Nanobody replacements against a Clostridium endoflagellar protein

The target is an endoflagellar protein from Clostridium, possibly a single domain of it: MIQLTGMNRESFTLNAEHIEKIEQVPESLITLVNGKKYIVIETPDEIIKRVKKYKSDIITLGIQGEFRK

The starting nanobody, numbered sequentially along its chain: QVQLQESGGGLVQAGGSLRLSCAASGSTSSTAVYGWYRQAPGKEREFVAGINRRGRTNYADSVKGRFTISRDNDTVYLQMNSLKPEDTAVYYCAALVYDRYDPGGVYEYWGQGTQVTVSS

All structures here are computed, and each change in binding reflects how a prediction rates that variant's interface, not a measurement.

1. What does N52W+P103F+E108Q do to the starting design, our first reference? The nanobody's Asn52 (CDR2) lies against target Pro26 and hydrogen-bonds to Glu27. In CDR3, Pro103 rests on target Glu10 and Phe12, and Glu108 forms a salt bridge with Lys37. The result is a large predicted loss of affinity. The complex cannot be modelled reliably, so new contacts are unknown, though two bulky rings may crowd the interface.

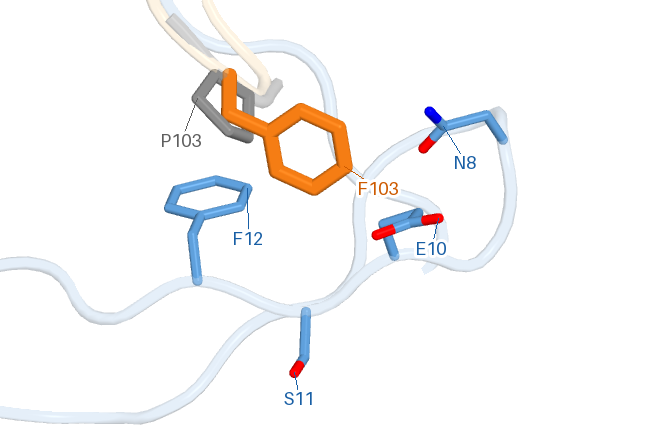
P103F near target Glu10 and Phe12, with the old side chain gray, the new one orange and target residues blue. Throughout, dashed lines are the polar contacts of just the one model drawn; the text goes by what most predictions agree on, which may be fewer bonds.

2. How does N52Y+P103E+Y107R fare? It changes the same Asn52 and Pro103, along with CDR3's Tyr107, which has no stable contact. Affinity is expected to fall sharply, again without a trustworthy binding geometry. Both trials enlarge residue 52 and remove a backbone-stiffening proline, and either could be responsible.

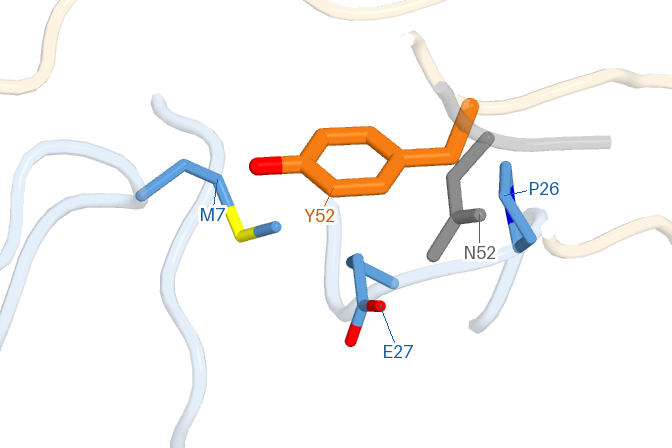
N52Y near target Met7, Pro26 and Glu27.

3. What follows from V33Y+G105L+V106T? Val33 (CDR1) touches target Val25. In CDR3, Gly105 grazes target Lys37 and Tyr38, while Val106 lies against Lys37 and Ile39 and makes a backbone hydrogen bond with Lys37. The predicted loss is large, and the nanobody's placement becomes uncertain. Tyrosine may be too bulky, or threonine too polar beside target Ile39.

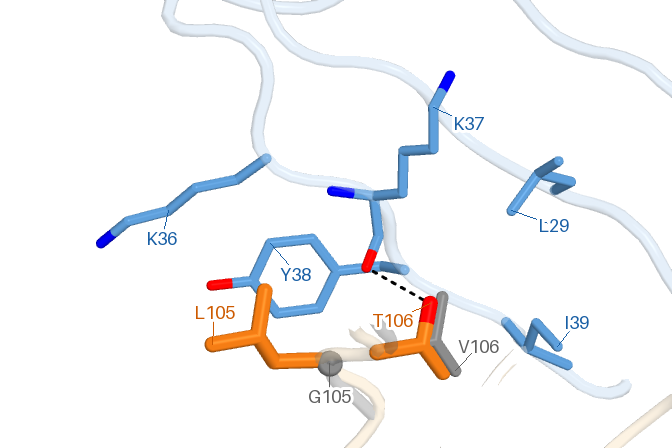
V106T and G105L near target Lys37, Tyr38 and Ile39.

4. What is the effect of S29Y+R53S+N58K? Ser29 (CDR1) and Arg53 (CDR2) make no lasting contact, whereas Asn58 (CDR2) touches target Pro26 and hydrogen-bonds to the Gln24 backbone. Predicted affinity is essentially unchanged, and the reference stays. Lys58 stretches along target Gln24, Val25 and Pro26, perhaps making up in surface contact for the lost hydrogen bond.

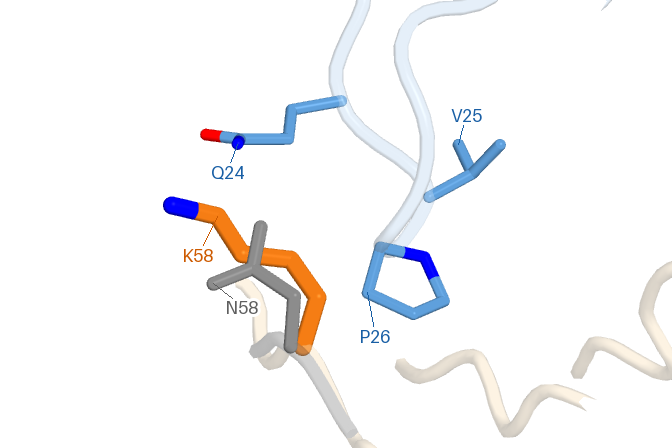
N58K near target Gln24, Val25 and Pro26.

5. Where does I51Y+Y98L+G104E lead? Ile51 (CDR2) only brushes target Val25 and Pro26. In CDR3, Tyr98 touches target Met7, and Gly104 shares a backbone hydrogen bond with Ile39. The set is expected to reduce affinity. Tyr51 and Leu98 keep similar contacts, but Glu104 pushes against target Phe12 and Tyr38, and the nanobody's Asp102 stops packing against Tyr38. A charged side chain may fit poorly between those rings.

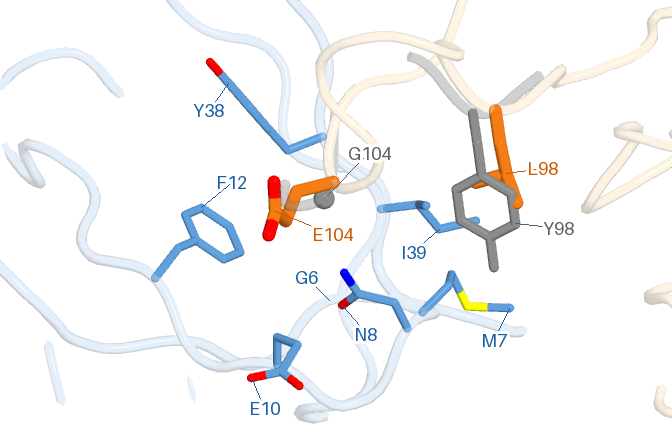
G104E and Y98L near target Met7, Phe12, Tyr38 and Ile39.

6. How does I51T+N52K+R56Q compare? All three lie in CDR2, where Asn52 bonds to target Glu27 and Ile51 and Arg56 only skim the same loop. The prediction is a loss. It comes even though Lys52 forms a salt bridge with target Glu27 and Gln56 settles on Pro26. The contacts do not explain it, although residue 52 has again grown larger.

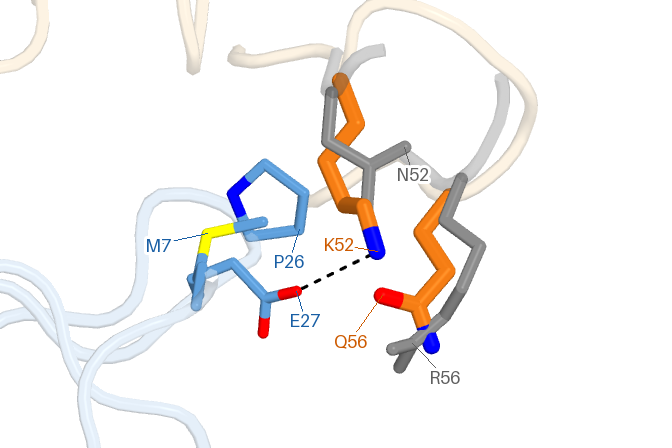
N52K and R56Q near target Pro26 and Glu27.

7. What happens with S30L+N58K+D102E? Ser30 (CDR1) has no regular partner, Asn58 meets target Gln24 and Pro26, and Asp102 (CDR3) touches and hydrogen-bonds to target Tyr38. These replacements are expected to enhance affinity, and the design becomes the reference. Glu102 keeps the Tyr38 contacts and, being one carbon longer, reaches target Lys36 for a salt bridge. Lys58 again lines the target loop, Leu30 stays clear, and Val33 shifts from target Val25 to Glu27. Because N58K was part of a neutral set in trial 4, Glu102 is a plausible but unproven contributor.

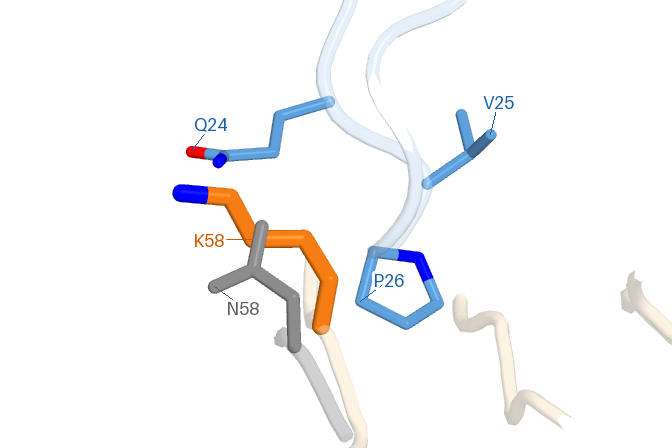
N58K beside target Gln24, Val25 and Pro26.

8. What does G50D+G104S+V106I bring? Gly50 (CDR2) lightly touches target Val25 and Pro26, while Gly104 and Val106 pair through their backbones with target Ile39 and Lys37. Predicted affinity drops steeply, and no dependable complex emerges. Each replacement adds volume close to the target, so crowding is a reasonable guess.

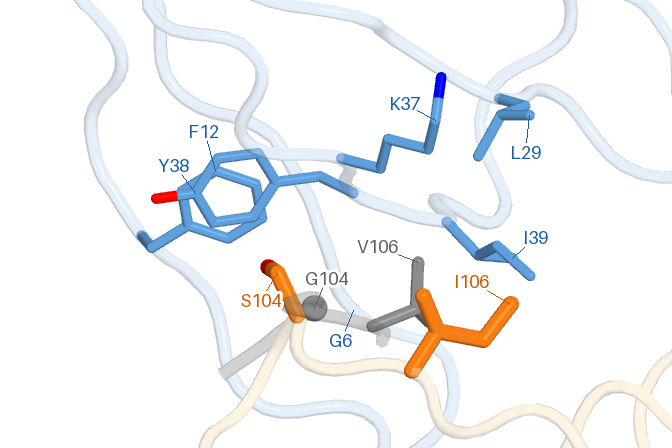
G104S and V106I near target Phe12, Lys37 and Ile39.

9. How does the design respond to N52S+E108A? Asn52 supplies a hydrogen bond to target Glu27, and Glu108 a salt bridge to Lys37. Little change in affinity is predicted, so the reference is retained. Ser52 and Ala108 still touch those partners without the polar bonds, and the nanobody's Arg56 now forms a salt bridge with Glu27. That may compensate, or the lost bonds may matter little.

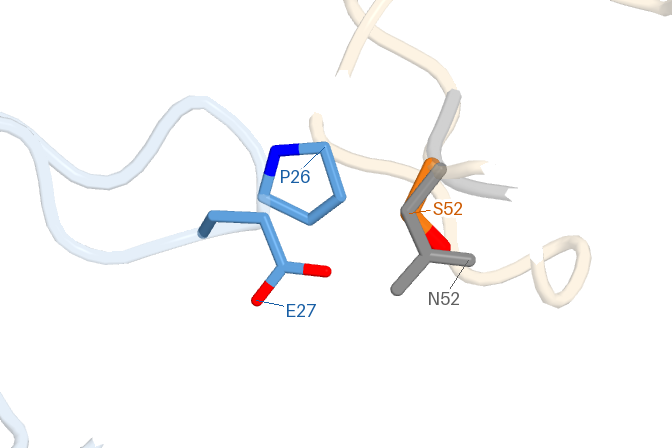
N52S near target Pro26 and Glu27.

10. What comes of E102I+G104V+E108I? Glu102 engages target Lys36 and Tyr38, Gly104 bonds to the Ile39 backbone, and Glu108 pairs with Lys37. A loss of affinity is predicted. Ile102 leaves the interface, and Ile108 touches Lys37 without a charge pair. Val104 presses on target Gly6, Phe12 and Tyr38, while neighbouring Pro103 loses Phe12. The missing polar contacts and a displaced CDR3 could both contribute.

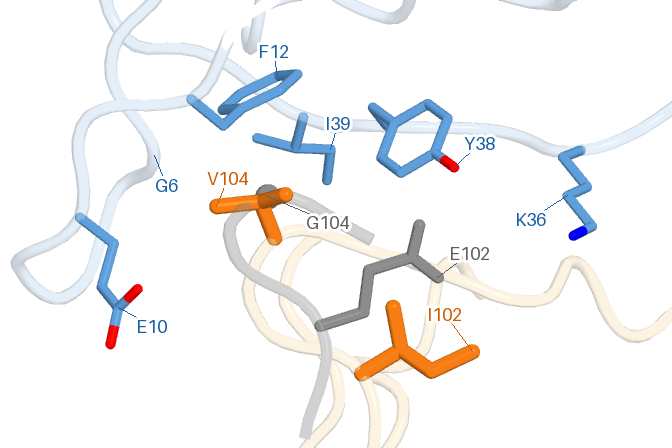
G104V and E102I near target Phe12, Lys36 and Tyr38.

11. What difference does V33I+R53I+G105R make? Val33 now touches target Glu27, Arg53 has no stable partner, and Gly105 hardly meets Lys37 and Tyr38. This set gives a predicted gain and becomes the reference. Ile33 spans target Val25, Pro26 and Glu27, while Ile53 remains out of contact. Arg105 lies along target Lys36 and Tyr38, and Val106 also reaches Tyr38. The added packing may outweigh the repulsion between Arg105 and Lys36.

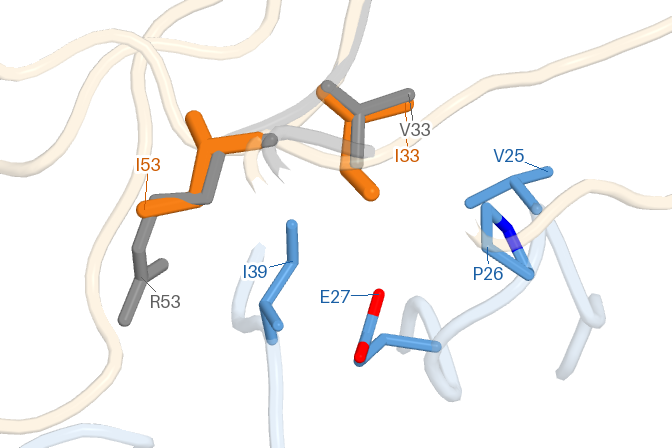
V33I and R53I, with target Val25, Pro26 and Glu27.

12. How does T31V+I33V+R105G perform? Thr31 (CDR1) makes no consistent contact, Ile33 covers target Val25 to Glu27, and Arg105 rests on Lys36 and Tyr38. The combination is expected to reduce affinity. Val31 finds no partner, Val33 keeps only Glu27, Gly105 has little contact, and Val106 loses target Tyr38. Since Ile53 remains, the earlier gain probably owed more to residue 33, residue 105 or both.

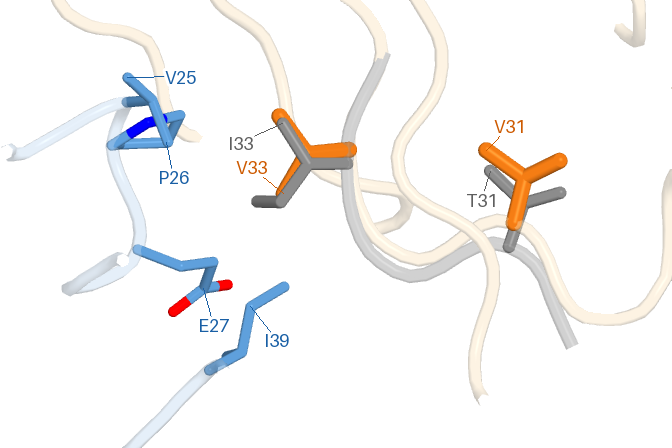
I33V and T31V, with target Val25, Pro26 and Glu27.

13. What results from I33R+K58F? Ile33 and Lys58 together cover the target from Gln24 to Glu27. Predicted affinity declines. Arg33 touches Val25 and Pro26 but forms no salt bridge with Glu27, and Phe58 keeps all the partners of lysine. A charge may be unwelcome against those nonpolar target residues, though the ring at 58 could also be at fault.

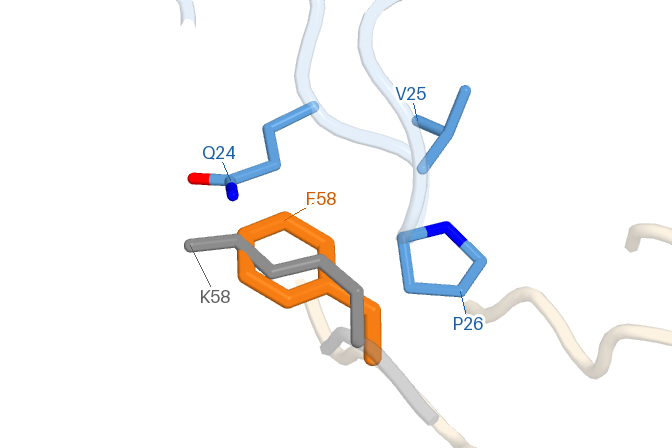
K58F near target Gln24, Val25 and Pro26.

14. What does R105G+E108A do? Arg105 lies against target Lys36 and Tyr38, and Glu108 touches Lys37, without a salt bridge in this reference. The outcome is a large predicted loss. Ala108 still touches Lys37, but Gly105 gives up most contact, Val106 loses target Tyr38 and Pro103 loses Glu10. As E108A was tolerated in trial 9, removal of the arginine is the likelier cause.

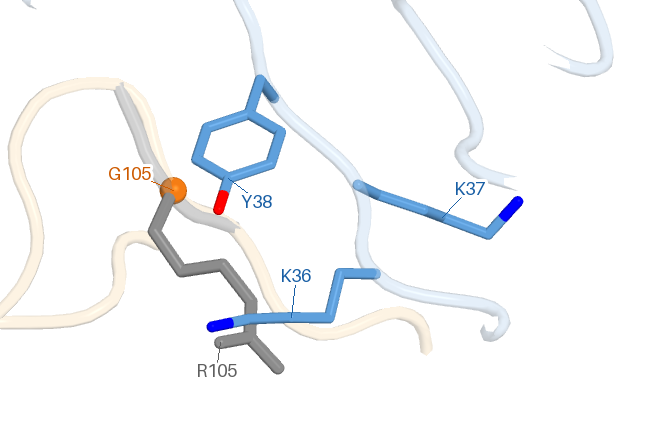
R105G near target Lys36, Lys37 and Tyr38.

15. How does R56P+Y98F+G104N turn out? Arg56 now rests on target Pro26 and forms a salt bridge with Glu27, Tyr98 touches Met7, and Gly104 bonds to Ile39. The model predicts a loss. Phe98 adds target Ile39, and Asn104 adds Gly6, Phe12 and a hydrogen bond to the Met7 backbone. However, Pro56 loses the salt bridge, and Asn52 and Lys58 both lose packing. CDR2 seems to loosen, and a side chain at 104 has once more accompanied a decline.

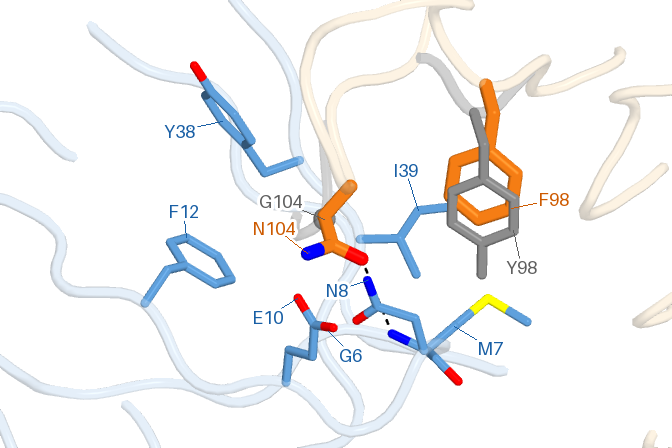
G104N and Y98F near target Gly6, Met7, Phe12 and Ile39.

16. What happens with N52R+T57N+R105Q? Asn52 meets target Pro26 and Glu27, Thr57 (CDR2) grazes Pro26, and Arg105 covers Lys36 and Tyr38. The set is expected to reduce affinity greatly. Arg52 gains target Met7 and a salt bridge with Glu27 but leaves Pro26, and Asn57 makes no stable contact. Gln105 keeps its partners, yet Val106 loses target Tyr38 and Lys58 loses Val25. A long residue at 52 may disturb the fit, and glutamine may be an incomplete substitute for arginine.

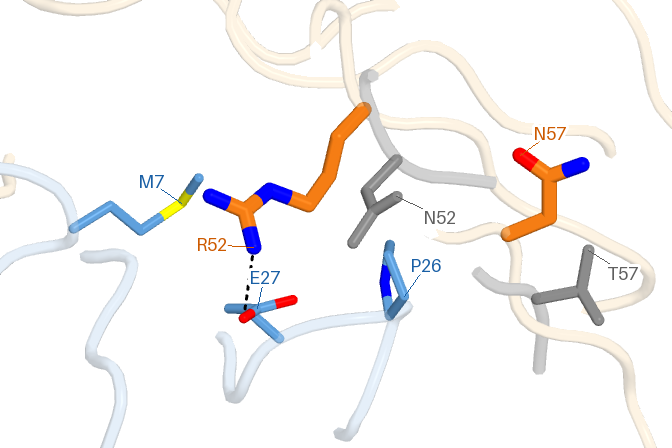
N52R and T57N near target Met7, Pro26 and Glu27.

17. What is the effect of I33V+E108K? Ile33 spans target Val25 to Glu27, and Glu108 touches Lys37. Predicted affinity holds roughly steady, and the reference stands. Val33 keeps only Glu27, Lys58 loses target Gln24, and Lys108 touches Lys37 despite their like charges. Unless the replacements offset each other, neither isoleucine at 33 nor an acid at 108 is essential, which points toward Arg105 in trials 11 and 12.

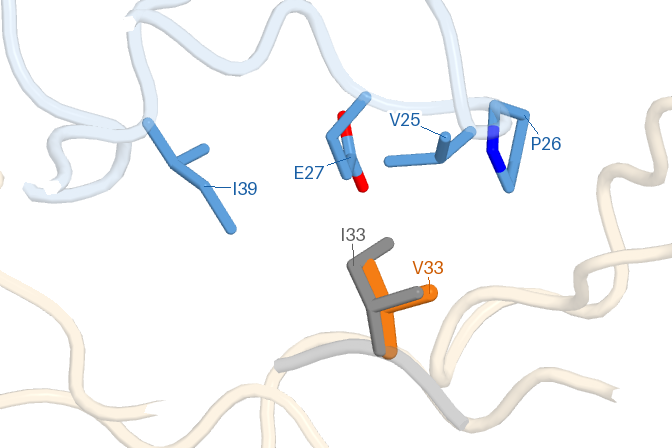
I33V near target Val25, Pro26 and Glu27.

18. Where does Y98L+E108Q lead? Tyr98 rests on target Met7, and Glu108 on Lys37. The pair is expected to enhance affinity and becomes the reference. Leu98 and Gln108 keep the same partners, so the contacts leave the gain unexplained, though leucine is a natural match for nonpolar methionine. Both replacements appeared earlier in losing sets, which shows how companions can obscure a replacement's effect.

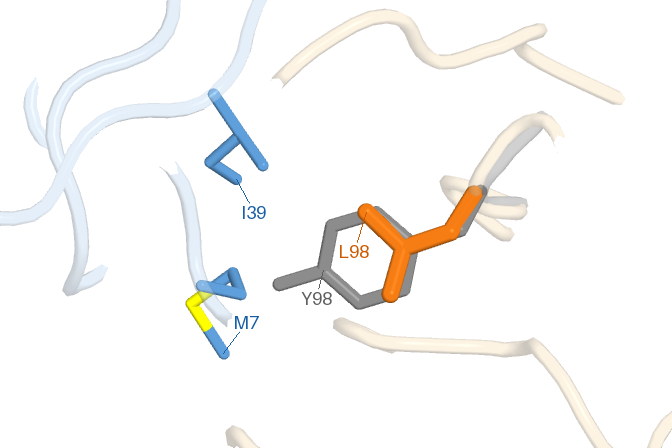
Y98L near target Met7 and Ile39.

The best design is that of trial 18, with a confidently modelled interface and a large predicted gain over the start. It carries S30L+V33I+R53I+N58K+Y98L+D102E+G105R+E108Q: QVQLQESGGGLVQAGGSLRLSCAASGSTSLTAIYGWYRQAPGKEREFVAGINIRGRTKYADSVKGRFTISRDNDTVYLQMNSLKPEDTAVYYCAALVLDRYEPGRVYQYWGQGTQVTVSS

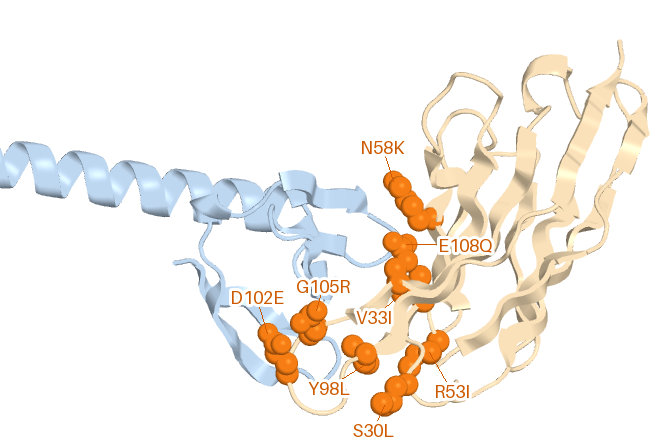
The final complex, with the target pale blue, the nanobody pale orange and side chains that differ from the start as orange spheres.

The predictions favor a binder that holds two parts of this target. One is the strand from Lys36 to Ile39, with nearby Met7, Glu10 and Phe12. Here the nanobody's Gly104 and Val106 make backbone hydrogen bonds, and Pro103 rests on Glu10 and Phe12. The favored side chains are a glutamate at 102 to bond with Tyr38, a long arginine at 105 to lie along Lys36 and Tyr38, and leucines at 96 and 98 against Leu29 and Met7. Position 108 needs no negative charge, and ends as glutamine.

The other part runs from target Gln24 to Glu27. It suits a medium aliphatic residue at nanobody position 33, framework Phe47 against Val25, a small polar residue at 52, Arg56 paired with Glu27, and Lys58 along the loop.

The predictions argue against enlarging residue 52, even for a salt bridge, placing tyrosine or arginine at 33, adding any side chain at 104, or replacing Pro103, Arg105 or Val106. Each of these was tried only alongside other replacements, so the patterns are firmer than the verdict on any single one.